The target is an L7A family ribosomal protein from Lactobacillus: MQNRQKALNLIGLSQKAGKLVSGFEIVSISVKAKKVKLIILAQDAQTDTTAKITKIGKQNNVSVITEFNSSEISQAIGKKRKVLGITDTGFGKALLQKIKEGV

The starting design is a minibinder of 88 residues: SYSEEEFDALLYDVIVIAKQDAEALERRSSKMRMFARLFRRLQEAEEDEDEGEEGGEEAERYLRELAQLVYANQDEFYNFLASYAASQ

Folding the sequences together gives this model.
Amino acid sequence: MQNRQKALNLIGLSQKAGKLVSGFEIVSISVKAKKVKLIILAQDAQTDTTAKITKIGKQNNVSVITEFNSSEISQAIGKKRKVLGITDTGFGKALLQKIKEGV
Amino acid sequence: SYSEEEFDALLYDVIVIAKQDAEALERRSSKMRMFARLFRRLQEAEEDEDEGEEGGEEAERYLRELAQLVYANQDEFYNFLASYAASQ
């Protein structure tokens, strides 16, 4: 129930607050529009998806985290997705802090 | 003409409205209604993307269609955004 579940709860809250975009194409355009503060990439995303998202994050100076699998993400946001983007600085910082503390 | 950065921001802002208030687009014009329809198709295609590569290719095509629609009608979409913001 520890920091891992608290981090997943933060992802769920960002979704409910309208501060999360999801899906490879939507996240990609949102990053290019400079609206994404943190990218979440499922551990079990396909190699091609992982390479493309890592490149997009690097090119746009947006951090990519890979701490959660798609099953955990799906439960947190109620949708089957492997790529997410947090669009709020506060939620992004809070999530990074939880990961830094250990998940 | 608009810069690439300004265009990306325009597209993003319309996507946000399509996600949260598709009826505002549908009421506005036939072009805005088309945007809302294409966006729904994109969302559906992205639900399927990791069950097969065909879903990812379809999603990419829908995003290109959305981008082309906005690009060809930039002034109309900017006017819509201004109207929408004033109504909030």

The site centres on a target helix carrying Phe24, Glu25, Ile26, Ile29 and Ala33, beside a basic loop running from Lys79 to Lys82. The binder meets it with its first, third and fourth helices and a loop. All structures and binding outcomes here are predictions, with no measured affinities behind them. Each round is compared with the working design, which at first is the starting sequence.

Going by predicted binding, would we regret changing the binder's aspartate 8 to glutamate?

Result: Not really; it is about unchanged. Asp8, in the first helix, rests against the target's Ile29, Lys32 and Ala33. The longer Glu8 keeps the charge but touches only Ile29, which suggests that the other contacts contribute little. Asp8 stays.

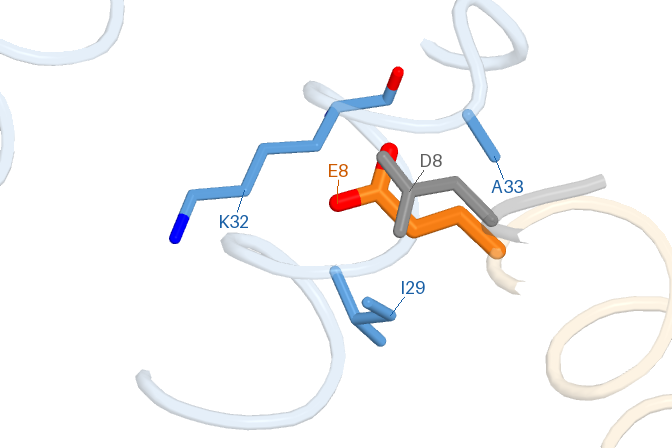
Aspartate 8 to glutamate beside Ile29, Lys32 and Ala33, with the old side chain gray, the new one orange and target residues blue. Only one of the repeated predictions is pictured each time, with dashes for its possible hydrogen bonds; the text counts only contacts that most of the models share.

Hypothetically, would glutamate 47 to valine, together with leucine 63 to aspartate, make binding worse or better?

Result: Worse, by prediction. In the third helix, Val47 cannot keep Glu47's salt bridge to the target's Arg81. In the fourth, Asp63 still lies against the target's Glu25 and Ile29, as the leucine does, but brings negative charge close to Glu25. Either change could be responsible, and neither is kept.

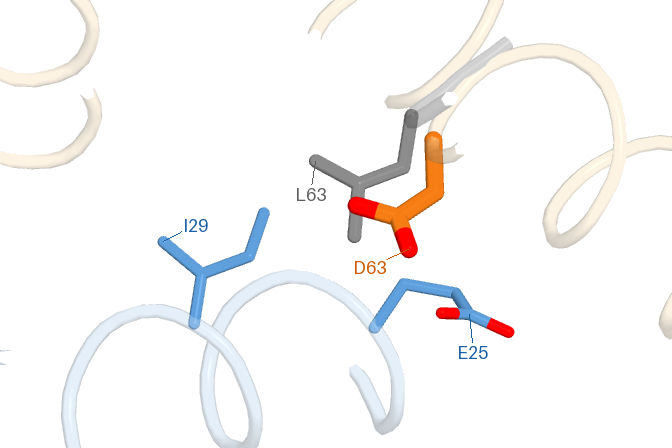
Leucine 63 to aspartate, with the target's Glu25 and Ile29.

How does the thermodynamic favourability of binding respond to glutamate 46 to lysine?

Result: It is predicted to fall sharply. Glu46, in the binder's third helix, hydrogen-bonds to the backbone of the target's Phe24, Glu25 and Ile26. Backbone NH groups at the start of a helix welcome an acceptor, and lysine offers a positively charged donor. That mismatch may explain why the variant cannot be placed reliably on the target. Glu46 stays.

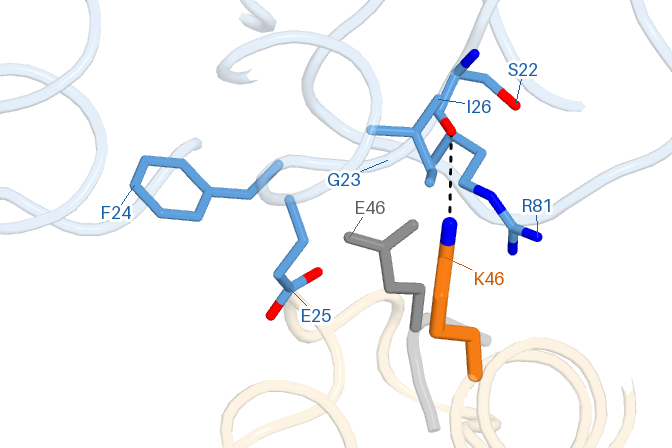
Glutamate 46 to lysine, with target residues Ser22 to Ile26 and Arg81.

Relative to the working design, would tyrosine 12 to glutamine plus aspartate 50 to asparagine be expected to raise or lower binding?

Result: Lower it greatly, most likely. Tyr12, in the first helix, lies across the target's Ser30, Ala33 and Lys35, while Asp50, in the loop, touches the target's Lys82. The variant gives up both an aromatic surface and a negative charge, and its binding geometry becomes uncertain. We cannot apportion the blame, and both changes are dropped.

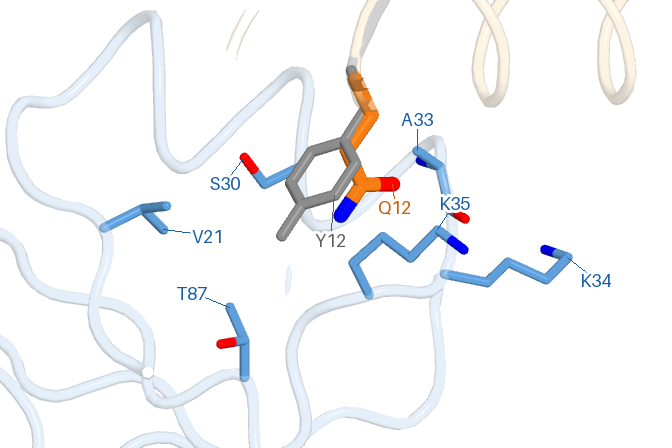
Tyrosine 12 to glutamine, overlaid on the earlier design's pose, with target residues including Ser30, Ala33 and Lys35.

Can you tell whether binding gets worse or better with methionine 34 to arginine and glutamate 46 to alanine?

Result: Much worse, in the prediction, with no dependable arrangement of the complex. The binder's Met34, in the third helix, has no lasting contact with the target, whereas alanine at 46 removes the group that bonds to the target's backbone. That makes Ala46 the likelier culprit, though Arg34 could disturb the binder's fold. Neither is kept.

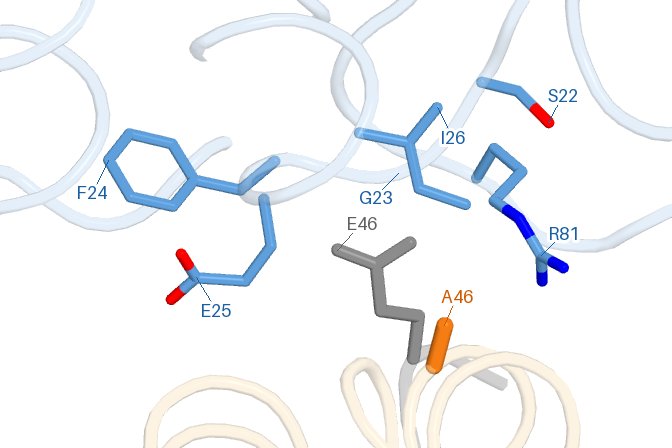
Glutamate 46 to alanine, with target residues Ser22 to Ile26 and Arg81.

Would swapping the working design for the glutamate 46 to threonine variant improve our hit?

Result: No, it is a predicted setback. Threonine can hydrogen-bond, but it is probably too short to reach the backbone here, and it only grazes the target's Glu25 and Arg81. The binder shifts, its Phe39 leaving the target's Ile26 and its Lys19 losing a hydrogen bond to the backbone of the target's Leu20. We keep Glu46.

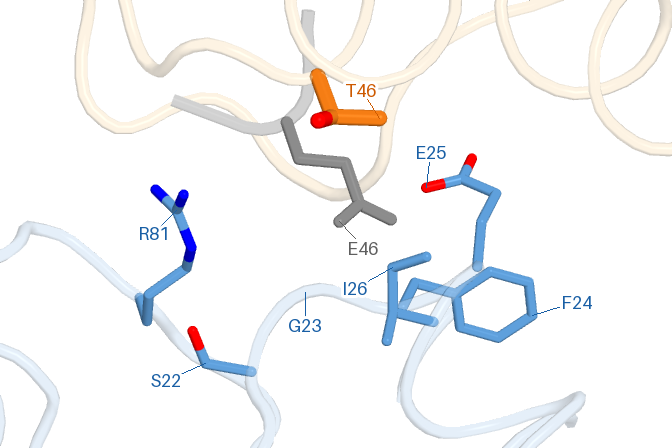
Glutamate 46 to threonine, with target residues Ser22 to Ile26 and Arg81.

Would we regret ordering glutamine 20 to arginine along with glutamine 43 to glutamate?

Result: No, predicted binding improves greatly. Position 20, in the first helix, has no stable contact before or after. Gln43, in the third, only brushes the target's Lys79 and Arg81, but Glu43 forms salt bridges with both, and a backbone hydrogen bond links it to Arg81. An acid facing this basic loop is the plausible explanation, although neither change is tested alone. Both enter the working design.

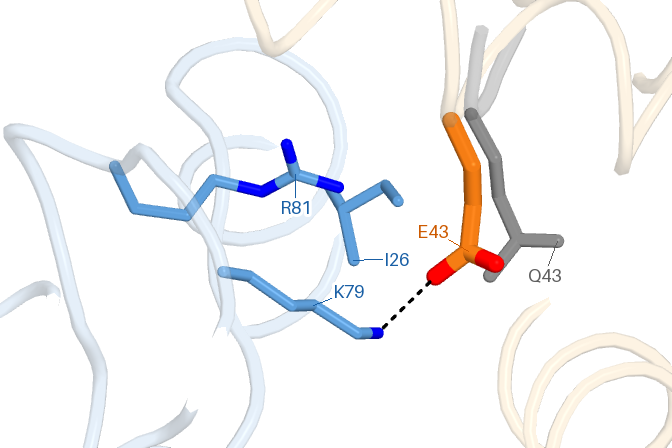
Glutamine 43 to glutamate, with the target's Ile26, Lys79 and Arg81.

Suppose we change glutamate 5 to aspartate and glutamate 46 to tryptophan: is binding worse or better?

Result: It is computed to be far worse, and the binder finds no convincing position. Glu5, in the first helix, merely skims the target's Lys34. Tryptophan at 46 is bulky and lacks an oxygen to accept the backbone hydrogen bonds, so suspicion falls mainly there. Both changes are discarded.

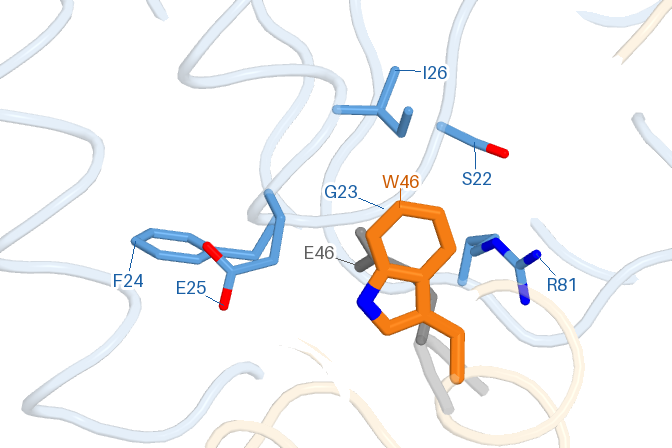
Glutamate 46 to tryptophan, with target residues Ser22 to Ile26 and Arg81.

How is the favourability of binding affected by glutamate 46 to glutamine?

Result: It is essentially unaffected in the prediction. Gln46 preserves the hydrogen bonds to the backbone of the target's Phe24, Glu25 and Ile26, and still sits against Gly23 and Ile26. Glutamine has glutamate's length and an accepting oxygen but no charge, so reach and hydrogen bonding appear to be what count. With nothing gained, Glu46 remains.

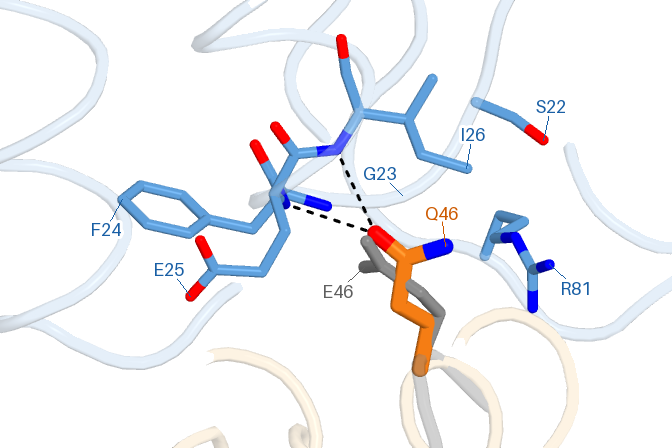
Glutamate 46 to glutamine, with target residues Ser22 to Ile26 and Arg81.

Should we expect glutamate 5 to tyrosine, combined with tyrosine 12 to aspartate, to raise or lower binding?

Result: Lower it steeply, most likely, leaving no trustworthy pose. The binder's Glu5 is peripheral, but a small charged aspartate at 12 is a poor substitute for a ring covering the target's Ser30, Ala33 and Lys35. This echoes the glutamine variant, although a companion change again clouds the cause. Neither is adopted.

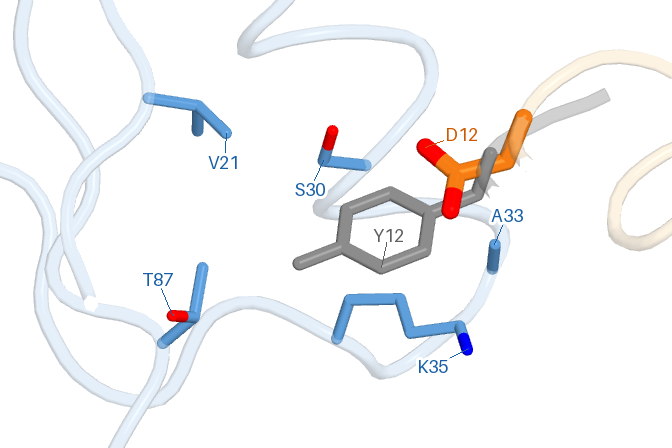
Tyrosine 12 to aspartate, with target residues including Ser30, Ala33 and Lys35.

Does binding get worse or better with glutamate 46 to valine and glutamate 49 to glutamine?

Result: Far worse, as modelled. Val46 has no polar side chain to bond with the target's backbone, and Gln49, in the loop, loses Glu49's hydrogen bond to the backbone of the target's Phe24. The binder moves, and its Glu43 gives up the salt bridge to the target's Lys79. Both changes loosen the same patch, so the loss may be shared. Neither is kept.

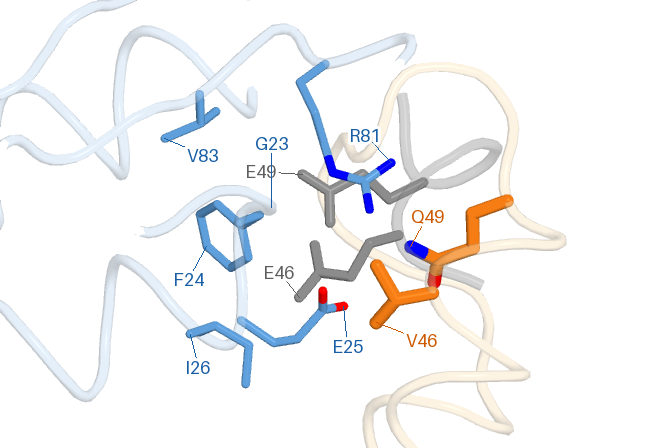
Glutamate 46 to valine and glutamate 49 to glutamine, with target residues Gly23 to Ile26, Arg81 and Val83.

Would replacing the working design with the glutamate 60 to lysine variant improve our hit?

Result: Yes, it is a predicted improvement. Glu60, in the fourth helix, lies against the target's Glu25, acid beside acid. Lys60 keeps the contact without that repulsion, which probably outweighs its own nearness to the target's Lys52 and the loss of the binder's Glu49 hydrogen bond to Phe24. Lys60 joins the working design.

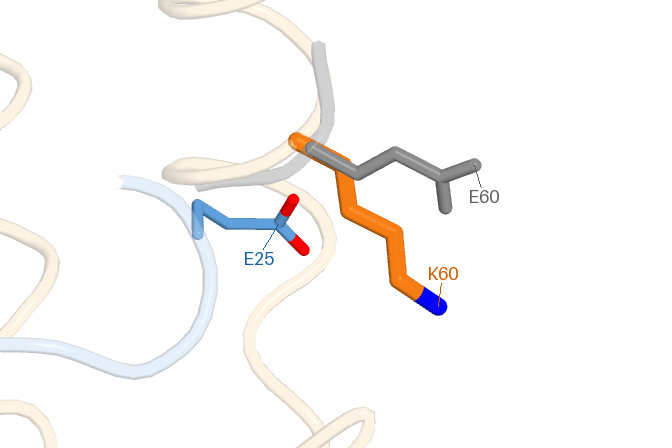
Glutamate 60 to lysine, with the target's Glu25.

Is glutamate 46 to aspartate a change we would regret ordering?

Result: Probably; predicted binding gets much worse. Asp46 retains the charge and still touches the target's Gly23, but the backbone hydrogen bonds disappear, as does the salt bridge from the binder's Glu43 to the target's Arg81. Set beside glutamine, this suggests that being one carbon shorter matters far more than being neutral. Glu46 stays.

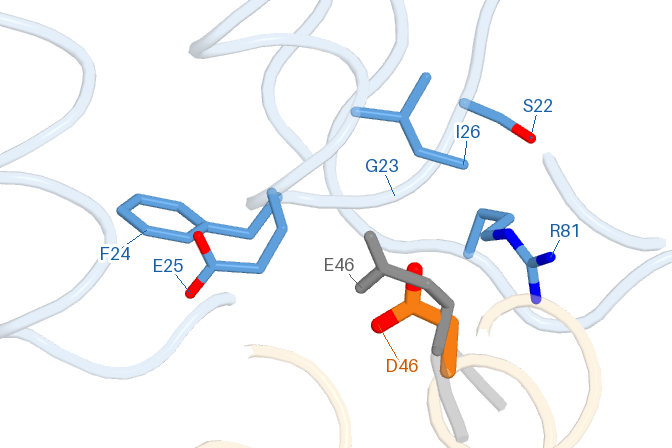
Glutamate 46 to aspartate, with target residues Ser22 to Ile26 and Arg81.

Hypothetically, would leucine 63 to lysine make this binder worse or better at binding?

Result: Better, by prediction. Lys63 lies against the target's Glu25 and Ile29 just as leucine does, while the binder's Leu42 picks up contact with Glu25 and its Lys60 lets go. No salt bridge appears, but lysine's carbon chain can cover Ile29 while its charge plausibly complements Glu25. This fits the earlier setback involving aspartate here. Lys63 is carried forward.

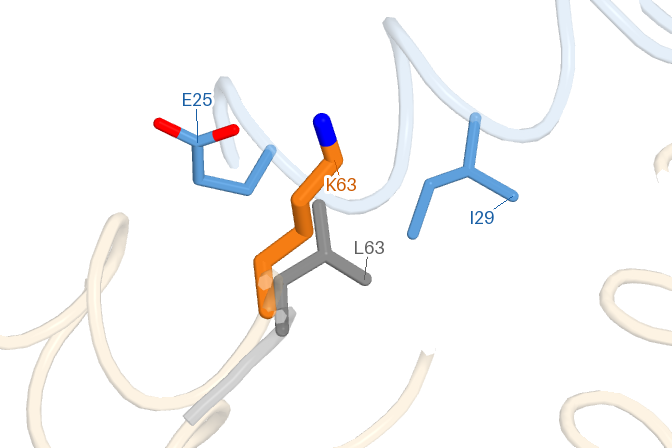
Leucine 63 to lysine, with the target's Glu25 and Ile29.

What happens to the favourability of binding with tyrosine 12 to phenylalanine and glutamate 46 to glutamine?

Result: It is predicted to hold about level. Phe12 covers the same target residues as tyrosine, so the hydroxyl seems dispensable. Gln46 again bonds to the target's backbone, now at Ser22, Glu25 and Ile26. The working design is left as it is.

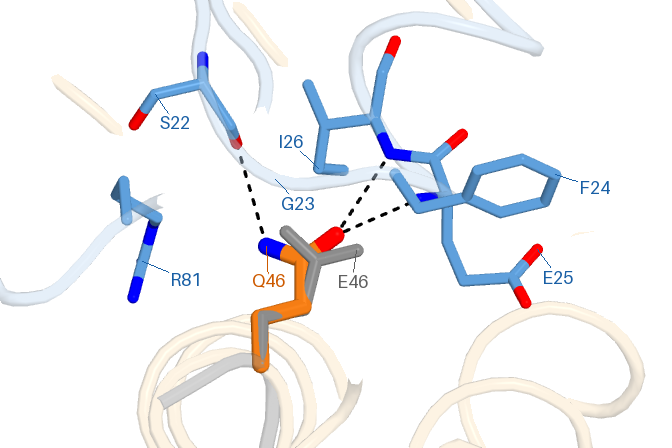
Glutamate 46 to glutamine, with target residues Ser22 to Ile26 and Arg81.

Would glutamate 5 to aspartate, by itself, be expected to raise or lower binding?

Result: Neither, most likely. Asp5 turns a glancing contact with the target's Lys34 into a salt bridge, but such pairs at an interface's edge compete with water and often earn little. Its harmlessness here points further to Trp46 as the trouble in their earlier pairing. Glu5 remains.

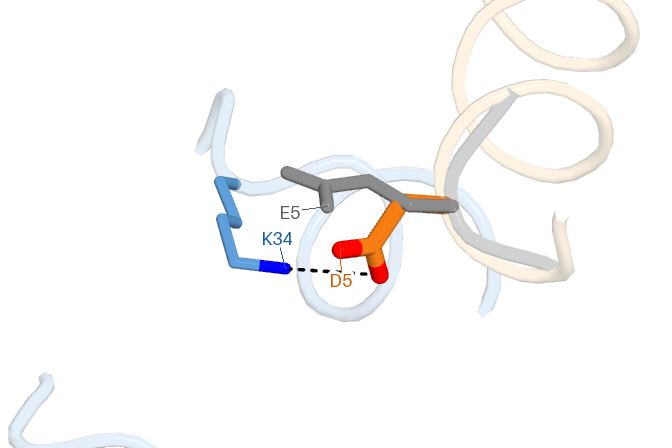
Glutamate 5 to aspartate, with the target's Lys34.

Can you tell whether alanine 9 to valine makes binding worse or better?

Result: Neither, as far as the prediction goes. Ala9, in the first helix, only just reaches the target's Ala33, and Val9 adds an equally faint touch on Lys35. The extra bulk apparently buries little surface, so Ala9 stays.

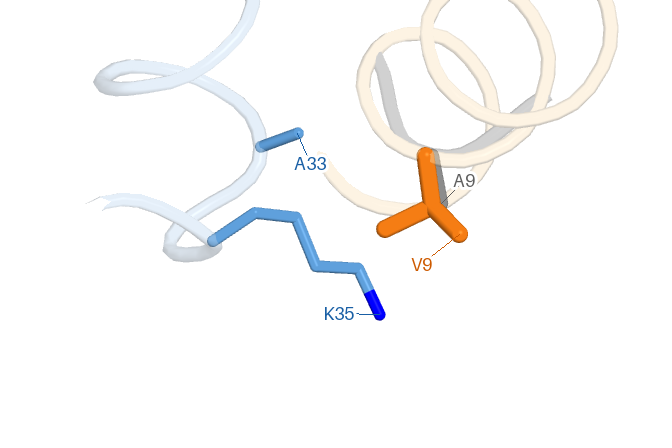
Alanine 9 to valine, with the target's Ala33 and Lys35.

Would trading the working design for the glutamate 47 to alanine variant improve our hit?

Result: No, it is predicted to be a sideways move. In this working design, Glu47 rests against the target's Lys80 without its original salt bridge to Arg81. Ala47 keeps the Lys80 contact, and the binder's Asp48 forms a salt bridge to that lysine, perhaps compensating for the lost charge. Glu47 is retained.

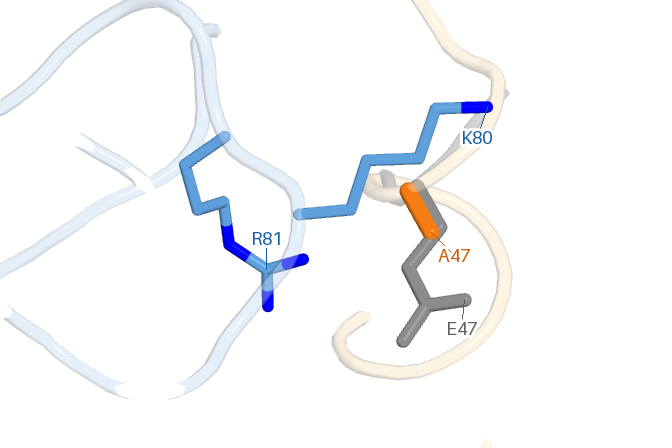
Glutamate 47 to alanine, with the target's Lys80 and Arg81.

The best design overall carries glutamine 20 to arginine, glutamine 43 to glutamate, glutamate 60 to lysine and leucine 63 to lysine. It is predicted to bind far better than the start, through a confidently modelled interface.

Its sequence is: SYSEEEFDALLYDVIVIAKRDAEALERRSSKMRMFARLFRRLEEAEEDEDEGEEGGEEAKRYKRELAQLVYANQDEFYNFLASYAASQ

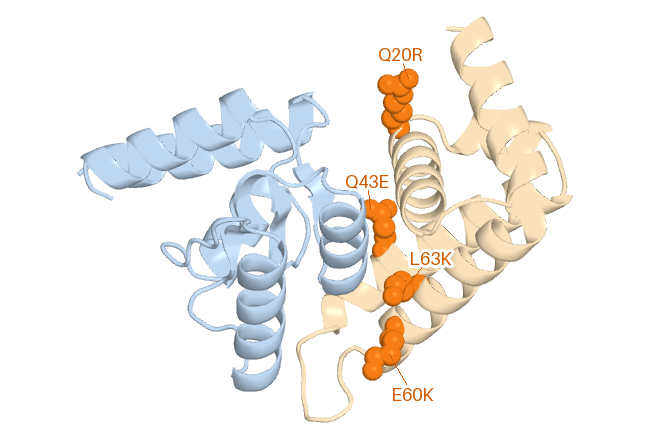
The final complex, with the target pale blue, the binder pale orange and side chains that differ from the start as orange spheres.

So what does this target want? The predictions favor glutamate or glutamine at binder position 46, long enough to hydrogen-bond to the target's backbone around Phe24 to Ile26. They favor an aromatic ring at 12, over the target's Ser30, Ala33 and Lys35, though that evidence comes from paired changes. In the final model, the binder's Leu11, Ile15, Phe39 and Leu42, all untested, provide hydrophobic cover for the target's Ile26 and Ile29.

For charge, the predictions favor acids facing the target's basic loop, where the binder's Glu43, Asp50 and Glu51 end up paired with Lys79, Lys82 and Lys80 respectively, and lysines at 60 and 63, on the side facing the target's Glu25. The changes tried at 5, 8 and 9, and alanine at 47, make little predicted difference. The things to avoid, on this computed evidence, are a short, bulky or positive side chain at 46, probably a small polar replacement for the ring at 12, and acids at 60 or 63 beside the target's Glu25.